# Shaping a minibinder against an EF-Tu/EF1A C-terminal domain protein

The target was a Chryseobacterium protein containing a translation elongation factor EF-Tu/EF1A C-terminal domain; the sequence used may be just one domain of it.

Target sequence: MEKHLLHFKAQINYFSTERGGLITPVSTGYRSEIKFPFELNSYIAIQNFADTDLIFPGDLASVNITLMNAEPFLEKLYKGMDFQLSDNSGIIADGIVTEVYKG

The site lay mostly on loops, and the starting design was a 71-residue minibinder that met them with its β-strands.

Starting sequence: LRLLFEVKMPDQNMTFFLFEFDESEDPDVIISEVIRRAKERFGPDVKVYHRLKRIDGKYRLSVVVKMPPPQ

Structure prediction before any mutation:
Amino acid sequence: MEKHLLHFKAQINYFSTERGGLITPVSTGYRSEIKFPFELNSYIAIQNFADTDLIFPGDLASVNITLMNAEPFLEKLYKGMDFQLSDNSGIIADGIVTEVYKG
Amino acid sequence: LRLLFEVKMPDQNMTFFLFEFDESEDPDVIISEVIRRAKERFGPDVKVYHRLKRIDGKYRLSVVVKMPPPQ
Repeated sequence: MEKHLLHFKAQINYFSTERGGLITPVSTGYRSEIKFPFELNSYIAIQNFADTDLIFPGDLASVNITLMNAEPFLEKLYKGMDFQLSDNSGIIADGIVTEVYKG
Repeated sequence: LRLLFEVKMPDQNMTFFLFEFDESEDPDVIISEVIRRAKERFGPDVKVYHRLKRIDGKYRLSVVVKMPPPQ
């Protein structure tokens, strides 16, 4: 039986457009850059929305995250870890890890 | 009811609308009318999502109309 390769769950505050965040809503599966404190590398975070099809600018959501090409970093994840999401226009969200999936 | 902008997002099969209206308007009435017009324009099978926000004495209404996937 195959399962999604989910790395962690987070509570994510997507910034409103007025704060320079998302310009439009985004659908589940949205990909953006993620950067963690004290980590030189950034990664791509695939955002799987657990309870909705869409996130609007300004929403607070619980999100399942898959990190791309992040295998050596996964052991550093912990509950309470901060991070930022960004796109071409800048930083669009901040988040906190609420659950690390065992892998 | 003032349309501030409309953005087609074809890769996500969605169109986004941003509306603004006075606080004196009843938002439930406005939302119902927007949903009705969306289904007239895009078909009865679309999903309509919305968020209402109050800013500086006005309402801002964000609306997404999501089309069913093509068969």

Binder Tyr49, Arg51, Ser62 and Val64 gathered around target Phe56, while binder Phe16 lay against target Thr24 and Pro25. The target's acidic Glu18, Asp53 and Asp59 paired with basic binder side chains. All structures here were modelled, and every binding outcome was predicted from those models rather than measured.

## The sheet facing target Pro25 and Phe56

With p.Phe16Glu + p.Lys53His in place, predicted binding fell below that of the starting design, which was retained. Binder Phe16, on strand 2, had covered target Thr24 and Pro25, and Lys53, on strand 3, had formed a salt bridge with target Glu18. A carboxylate is a poor partner for a proline ring, and histidine is mostly uncharged, so either mutation could have hurt. The variant could not be placed reliably, leaving its contacts unknown.

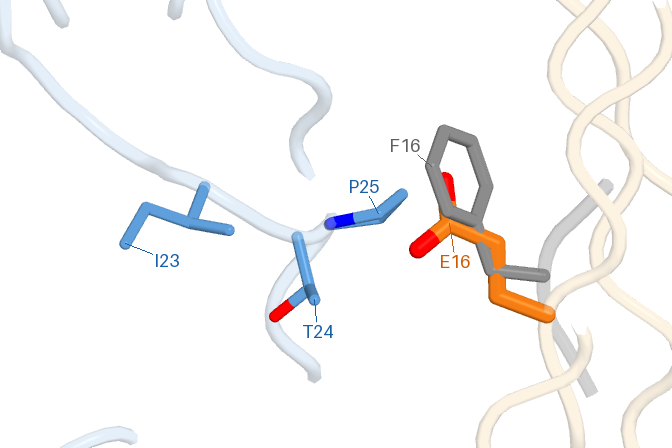
Binder p.Phe16Glu beside target Ile23, Thr24 and Pro25, with the old side chain gray, the new one orange and target residues blue. Dashes in these pictures mark polar contacts in a single prediction; some don't hold up in repeat predictions, and the text doesn't count them.

The variant p.Lys53Arg + p.Ser62Gly outperformed the starting design in predicted binding and became the best design so far. Binder Arg53 kept the salt bridge to target Glu18. On strand 4, Gly62 only grazed target Phe56, where serine had packed, and binder Gln12 lost its hydrogen bond to the backbone of target Ser27. Arginine's broader charged group may have suited the glutamate, but the contacts did not explain the gain.

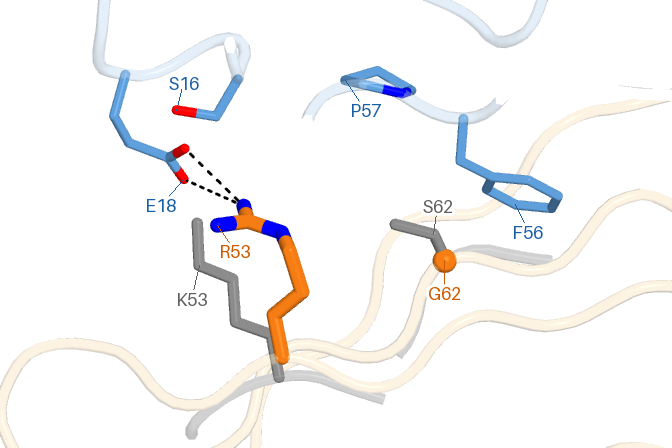
Binder p.Lys53Arg + p.Ser62Gly with target Ser16, Glu18, Phe56 and Pro57.

A look at p.Val7Gln + p.Gly62Val suggested weaker predicted binding, and both mutations were dropped. Binder Val7, on strand 1, had only brushed target Thr24, as Gly62 had target Phe56, and no dependable arrangement emerged for the variant. A β-branched valine might have fitted awkwardly beside that ring, or the polar glutamine might have unsettled the binder's sheet.

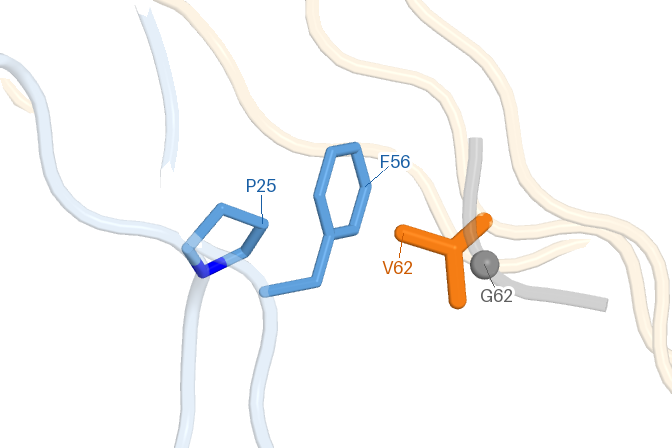
Binder p.Gly62Val near target Pro25 and Phe56.

When p.Met9Thr + p.Gly62Trp + p.Val64Met was introduced into the best design so far, computed binding was greatly weakened, and the variant was discarded. Binder Met9, in a loop, had lightly touched target Thr24 and Pro25, while Val64, on strand 4, had nestled against target Pro25, Leu54 and Phe56. The new complex was too uncertain to read. Enlarging binder positions 62 and 64, neighbours on one face of the strand, plausibly crowded this patch, although no mutation could be blamed alone.

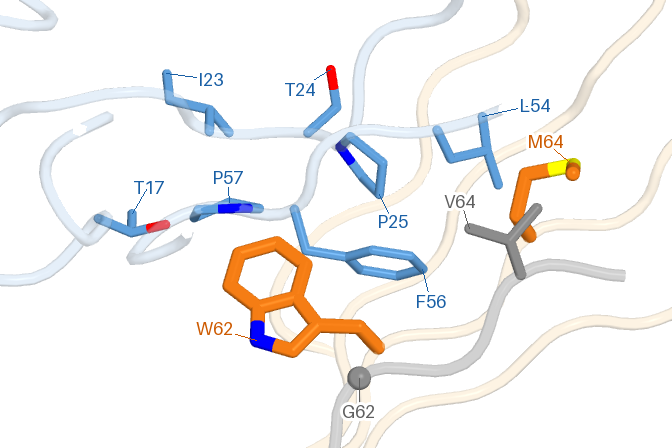
Binder p.Gly62Trp + p.Val64Met among target residues including Pro25, Leu54 and Phe56.

## The rim at target Glu18

With p.Phe5Gln + p.Ile55Leu + p.Arg60Leu in place, predicted binding stayed about level, and nothing was carried forward. Binder Gln5, on strand 1, skimmed target Ile23 as phenylalanine had, and Leu55, on strand 3, preserved the packing against target Glu18. On strand 4, Leu60 scarcely reached that glutamate, with which Arg60 had formed a salt bridge. The bridge therefore looked dispensable, perhaps because binder Arg53 still offered a positive charge nearby.

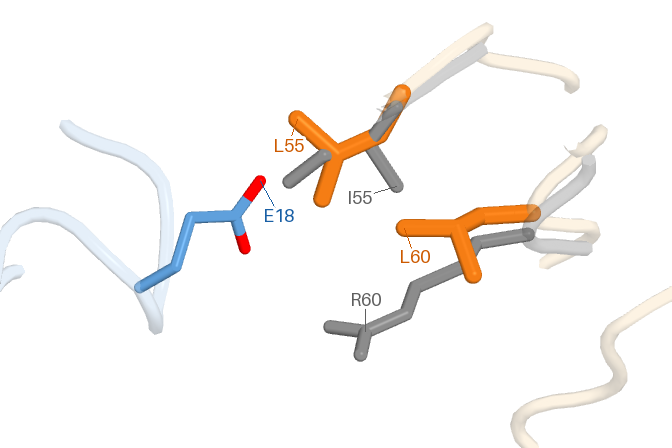
Binder p.Ile55Leu + p.Arg60Leu beside target Glu18.

The single mutation p.Ile55His roughly matched the best design so far in the predictions and was not adopted. Binder His55 rested against target Glu18 just as isoleucine had, suggesting that this contact did not need a strictly hydrophobic side chain.

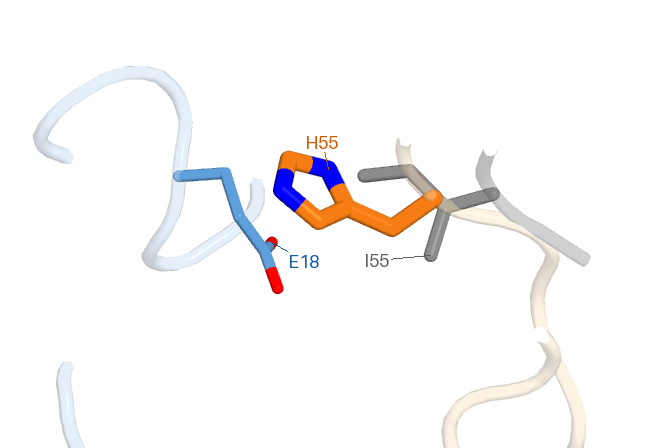
Binder p.Ile55His beside target Glu18.

## Along the target stretch from Asp53 to Asp59

On modelling, p.Phe16Gln + p.Lys47Arg + p.Arg51Lys seemed to hurt binding badly, so it was set aside. Binder Phe16 had packed against target Thr24 and Pro25. On strand 3, Lys47 had paired with target Asp53, and Arg51 had both leaned on target Phe56 and bridged to Asp59. The variant found no convincing position on the target. Since the charges were conserved, loss of the aromatic ring or of Arg51's flat guanidinium group was a reasonable suspect.

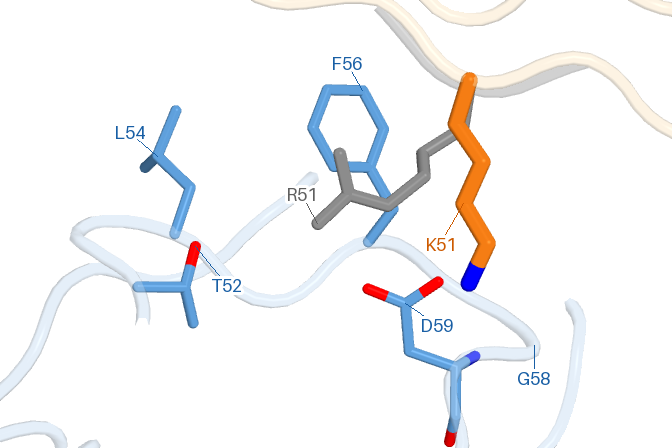
Binder p.Arg51Lys, with the variant laid onto the earlier design's pose, near target Leu54, Phe56 and Asp59.

When p.Tyr49Phe + p.Arg53Lys was introduced, predicted binding was weakened, and the best design so far stood. Binder Tyr49, on strand 3, had hydrogen-bonded to target Asp53 while packing against it, Leu54 and Phe56; phenylalanine lacks the hydroxyl for that bond. The other mutation put back the lysine that had originally paired with target Glu18. Either could have contributed, and the modelled placement was too doubtful to show what survived.

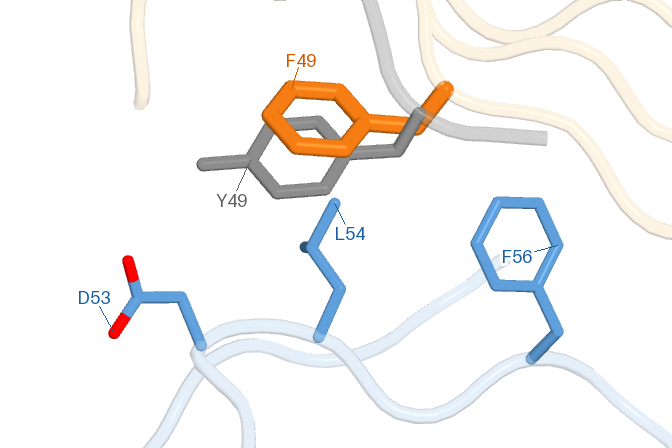
Binder p.Tyr49Phe with target Asp53, Leu54 and Phe56.

With p.Asp22Pro + p.Arg53Tyr + p.Ile55Val in place, predicted binding rose, and all three mutations were carried forward. Binder Tyr53 exchanged the salt bridge to target Glu18 for a hydrogen bond to the backbone of target Pro57, while Val55 maintained the packing against Glu18. Elsewhere, binder Lys66 gained a salt bridge with target Asp53. Binder position 22, in a loop, made no lasting target contact before or after, though proline may have stiffened that loop. The new polar contacts could have explained the gain, but no mutation was isolated.

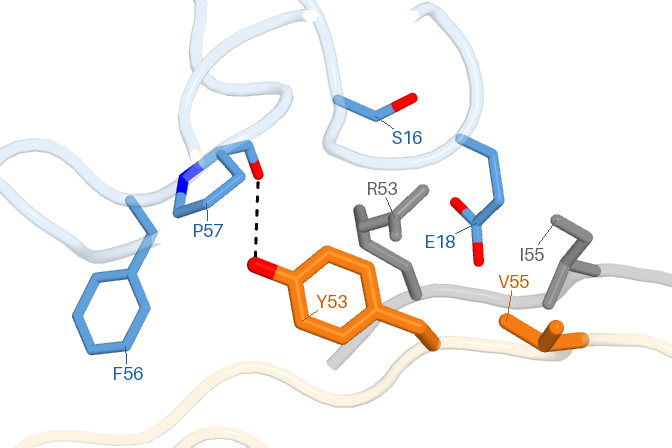
Binder p.Arg53Tyr + p.Ile55Val with target Ser16, Glu18, Phe56 and Pro57.

The pair p.Gly62Met + p.Val63Met about matched the best design so far in computed binding and was not kept. Binder Met62 reached target Pro25, Phe56 and Pro57, where glycine had hardly touched Phe56, while its strand 4 neighbour at position 63 lost a faint contact with that ring. Position 62 could thus accommodate a long, flexible side chain in this background, so size alone did not explain the earlier valine and tryptophan variants.

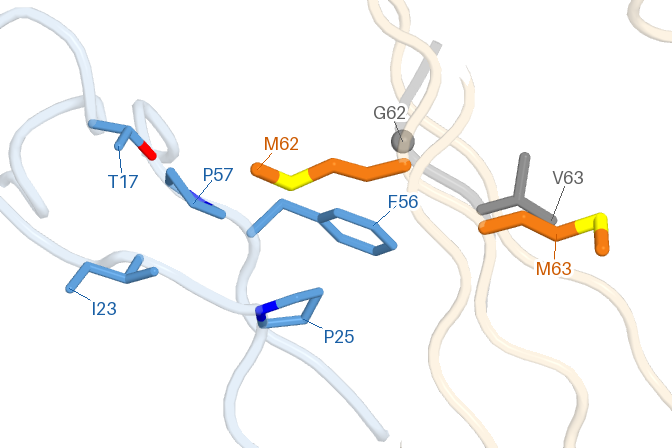
Binder p.Gly62Met + p.Val63Met near target Pro25, Phe56 and Pro57.

Taken alone, p.Arg51Gln seemed to hurt predicted binding and was rejected. Binder Arg51's packing against target Phe56 and its salt bridge to Asp59 both disappeared, and the binder settled in a different pose, with Gln51 against target Tyr30. This isolated mutation suggested that arginine helped to orient the binder, using a charge and reach that glutamine lacks.

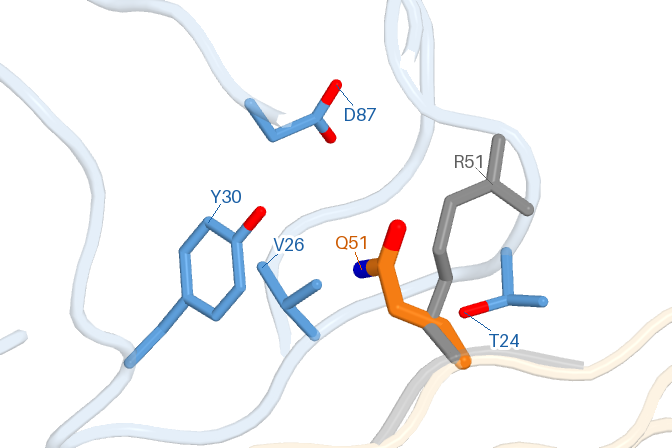
Binder p.Arg51Gln, with the old binder laid onto the new pose, near target Thr24, Val26, Tyr30 and Asp87.

When p.Phe5Ile + p.Arg51Leu + p.Val64Phe was introduced, predicted binding was severely weakened, and the variant went no further. No trustworthy complex was obtained. Binder Phe5 had only grazed target Ile23, so the other mutations were likelier causes: leucine could not replace Arg51's salt bridge to target Asp59, and phenylalanine may have overfilled Val64's place against target Pro25, Leu54 and Phe56.

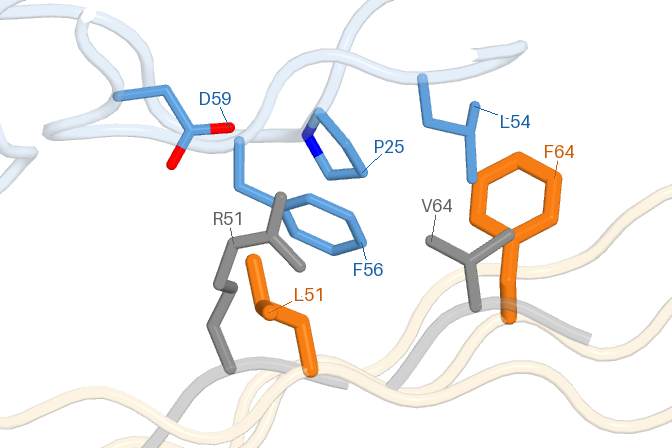
Binder p.Arg51Leu + p.Val64Phe with target Pro25, Leu54, Phe56 and Asp59.

With p.Arg51Glu + p.Tyr53Ile in place, computed binding fell steeply, and neither mutation was retained. Binder Glu51 put a negative charge where arginine had paired with target Asp59, and the Ile53 side chain could not reproduce tyrosine's hydrogen bond to the backbone of target Pro57. Charge repulsion was a natural inference, although the variant's position remained unresolved.

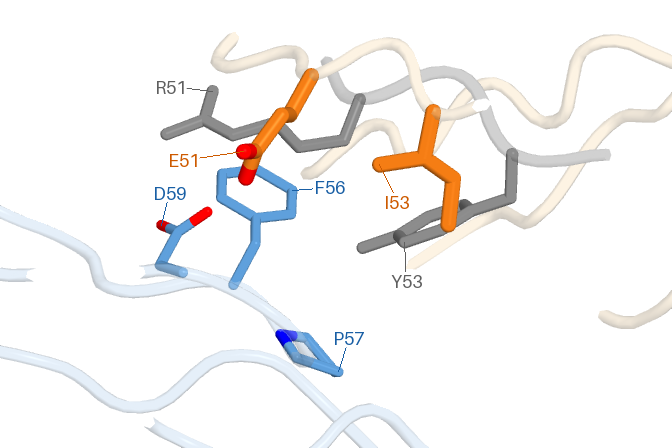
Binder p.Arg51Glu + p.Tyr53Ile with target Phe56, Pro57 and Asp59.

## The target loop from Ile23 to Ser27

The combination p.Met9Tyr + p.Arg51Ala + p.Tyr53Arg underperformed the best design so far by a wide predicted margin and was abandoned. Binder Met9 had by then been packing against target Pro25 and Val26, and Tyr53 bonding to target Pro57; the replacements' contacts could not be assigned. Arginine had been acceptable at binder position 53 before. Suspicion therefore fell on losing Arg51's hold on target Phe56 and Asp59, possibly compounded by a rigid ring at binder position 9.

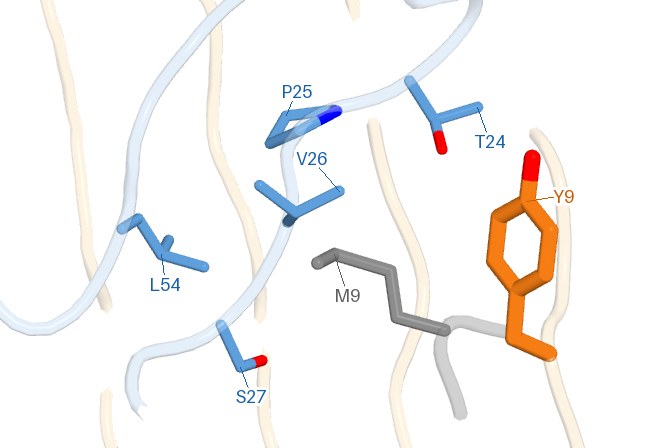
Binder p.Met9Tyr near target Thr24, Pro25, Val26, Ser27 and Leu54.

A look at p.Phe16Tyr suggested stronger predicted binding, and this variant became the best design so far. Binder Tyr16 lay against target Thr24 and Pro25 as phenylalanine had, preserving the generally favorable pairing of an aromatic ring with proline. The added hydroxyl was the only difference, but no new hydrogen bond to the target appeared to account for its benefit.

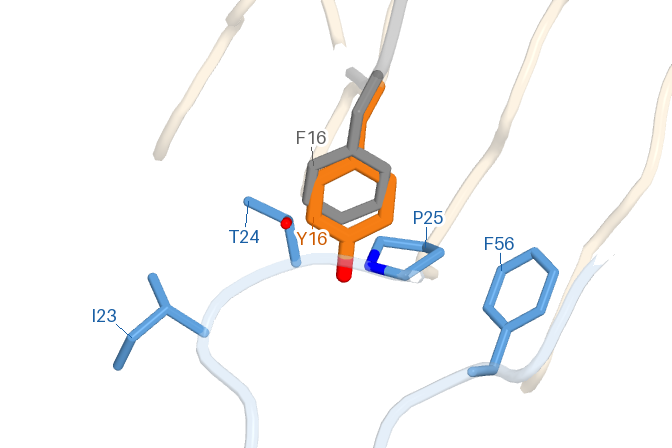
Binder p.Phe16Tyr with target Ile23, Thr24, Pro25 and Phe56.

When p.Phe5Met + p.Arg37Ala was introduced, predicted binding was improved, and both mutations were kept. Binder Met5 packed against target Ile23, whereas phenylalanine had merely brushed Ile23 and Thr24; a flexible chain may have adapted better to the branched isoleucine. Binder position 37, on helix 1, had no persistent target contact with either side chain, but an indirect contribution could not be excluded.

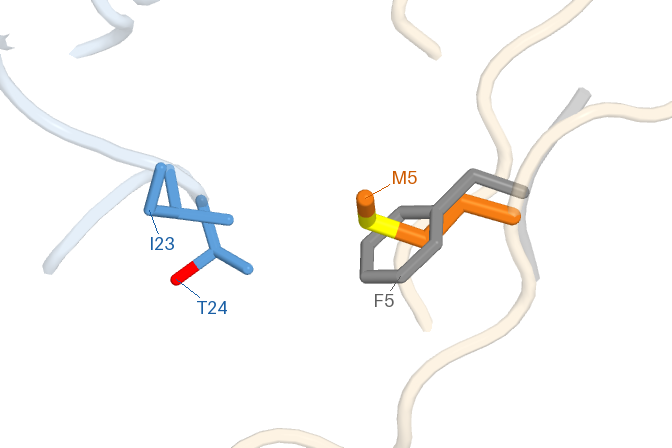
Binder p.Phe5Met beside target Ile23 and Thr24.

## The acidic flanks, target Glu18 and Asp53

With p.Ile30Val + p.Tyr53Arg + p.Val55His in place, predicted binding stayed about level, and the variant was not adopted. Binder Arg53 kept the hydrogen bond to the backbone of target Pro57, adding a salt bridge to target Glu18 and packing against Ser16. Binder His55 lay against Glu18 as valine had, now joined by binder Arg60, while position 30, on helix 1, still made no steady target contact. The extra contacts brought no net gain, perhaps because stripping water from charged groups offset them.

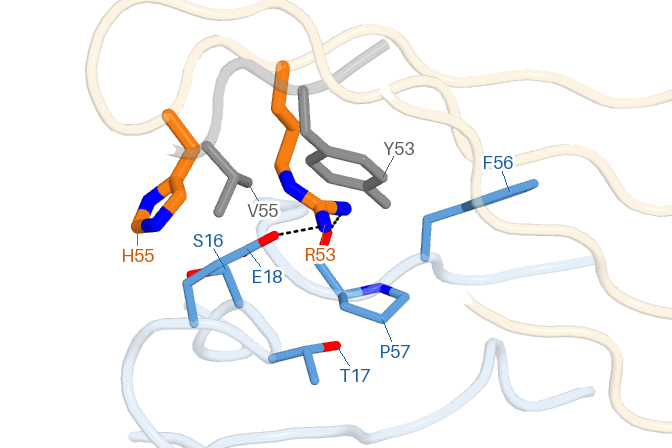
Binder p.Tyr53Arg + p.Val55His near target Ser16, Glu18 and Pro57.

The set p.Tyr49Phe + p.Tyr53Phe + p.Lys66Leu fell far short of the best design so far in predicted binding and was discarded. Binder Phe49 still packed against target Leu54 and Phe56 but lost both its hydrogen bond and its packing with Asp53. Binder Phe53 lost the bond to target Pro57, and Leu66, on strand 4, gave up what had become a marginal contact with target Asp53. These joint losses suggested that the rings needed polar partners alongside their packing, without showing which mattered most.

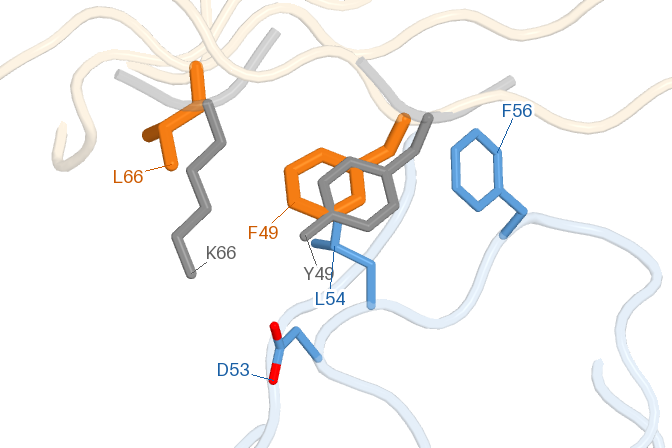
Binder p.Tyr49Phe + p.Lys66Leu with target Asp53, Leu54 and Phe56.

## The interface as a whole

The best design overall carried p.Phe5Met + p.Phe16Tyr + p.Asp22Pro + p.Arg37Ala + p.Lys53Tyr + p.Ile55Val + p.Ser62Gly. Its predicted binding was far better than that of the starting design, and its interface was modelled with confidence.

Final sequence: LRLLMEVKMPDQNMTYFLFEFPESEDPDVIISEVIRAAKERFGPDVKVYHRLYRVDGKYRLGVVVKMPPPQ

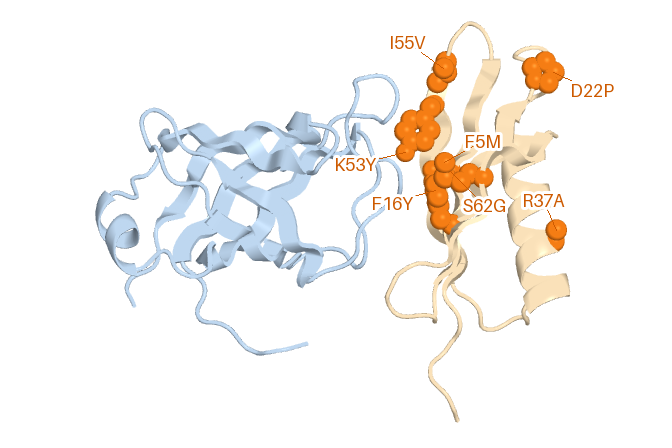
The whole final complex, with the target pale blue, the binder pale orange and side chains that differ from the start as orange spheres.

The predictions favored a nonpolar cover over target Pro25, Leu54 and Phe56, supplied in part by binder Met9, Met14 and a compact Val64, although none of these was tested alone and Met14 was never varied. Beside them, they favored an aromatic ring at binder position 16, with tyrosine ahead of phenylalanine, and possibly methionine at position 5 against target Ile23.

Among polar contacts, the clearest preference was for binder Arg51, spanning target Phe56 and Asp59. Binder Tyr49, bonded to target Asp53, was supported by combined mutations only. At binder position 53, either tyrosine or arginine could reach the backbone of target Pro57. Position 55 accepted several side chains, and position 62 accepted glycine or methionine.

The predictions argued most firmly against replacing binder Arg51. More tentatively, they favored avoiding glutamate or glutamine at binder position 16, phenylalanine at 49, valine or tryptophan at 62, and side chains larger than valine at 64.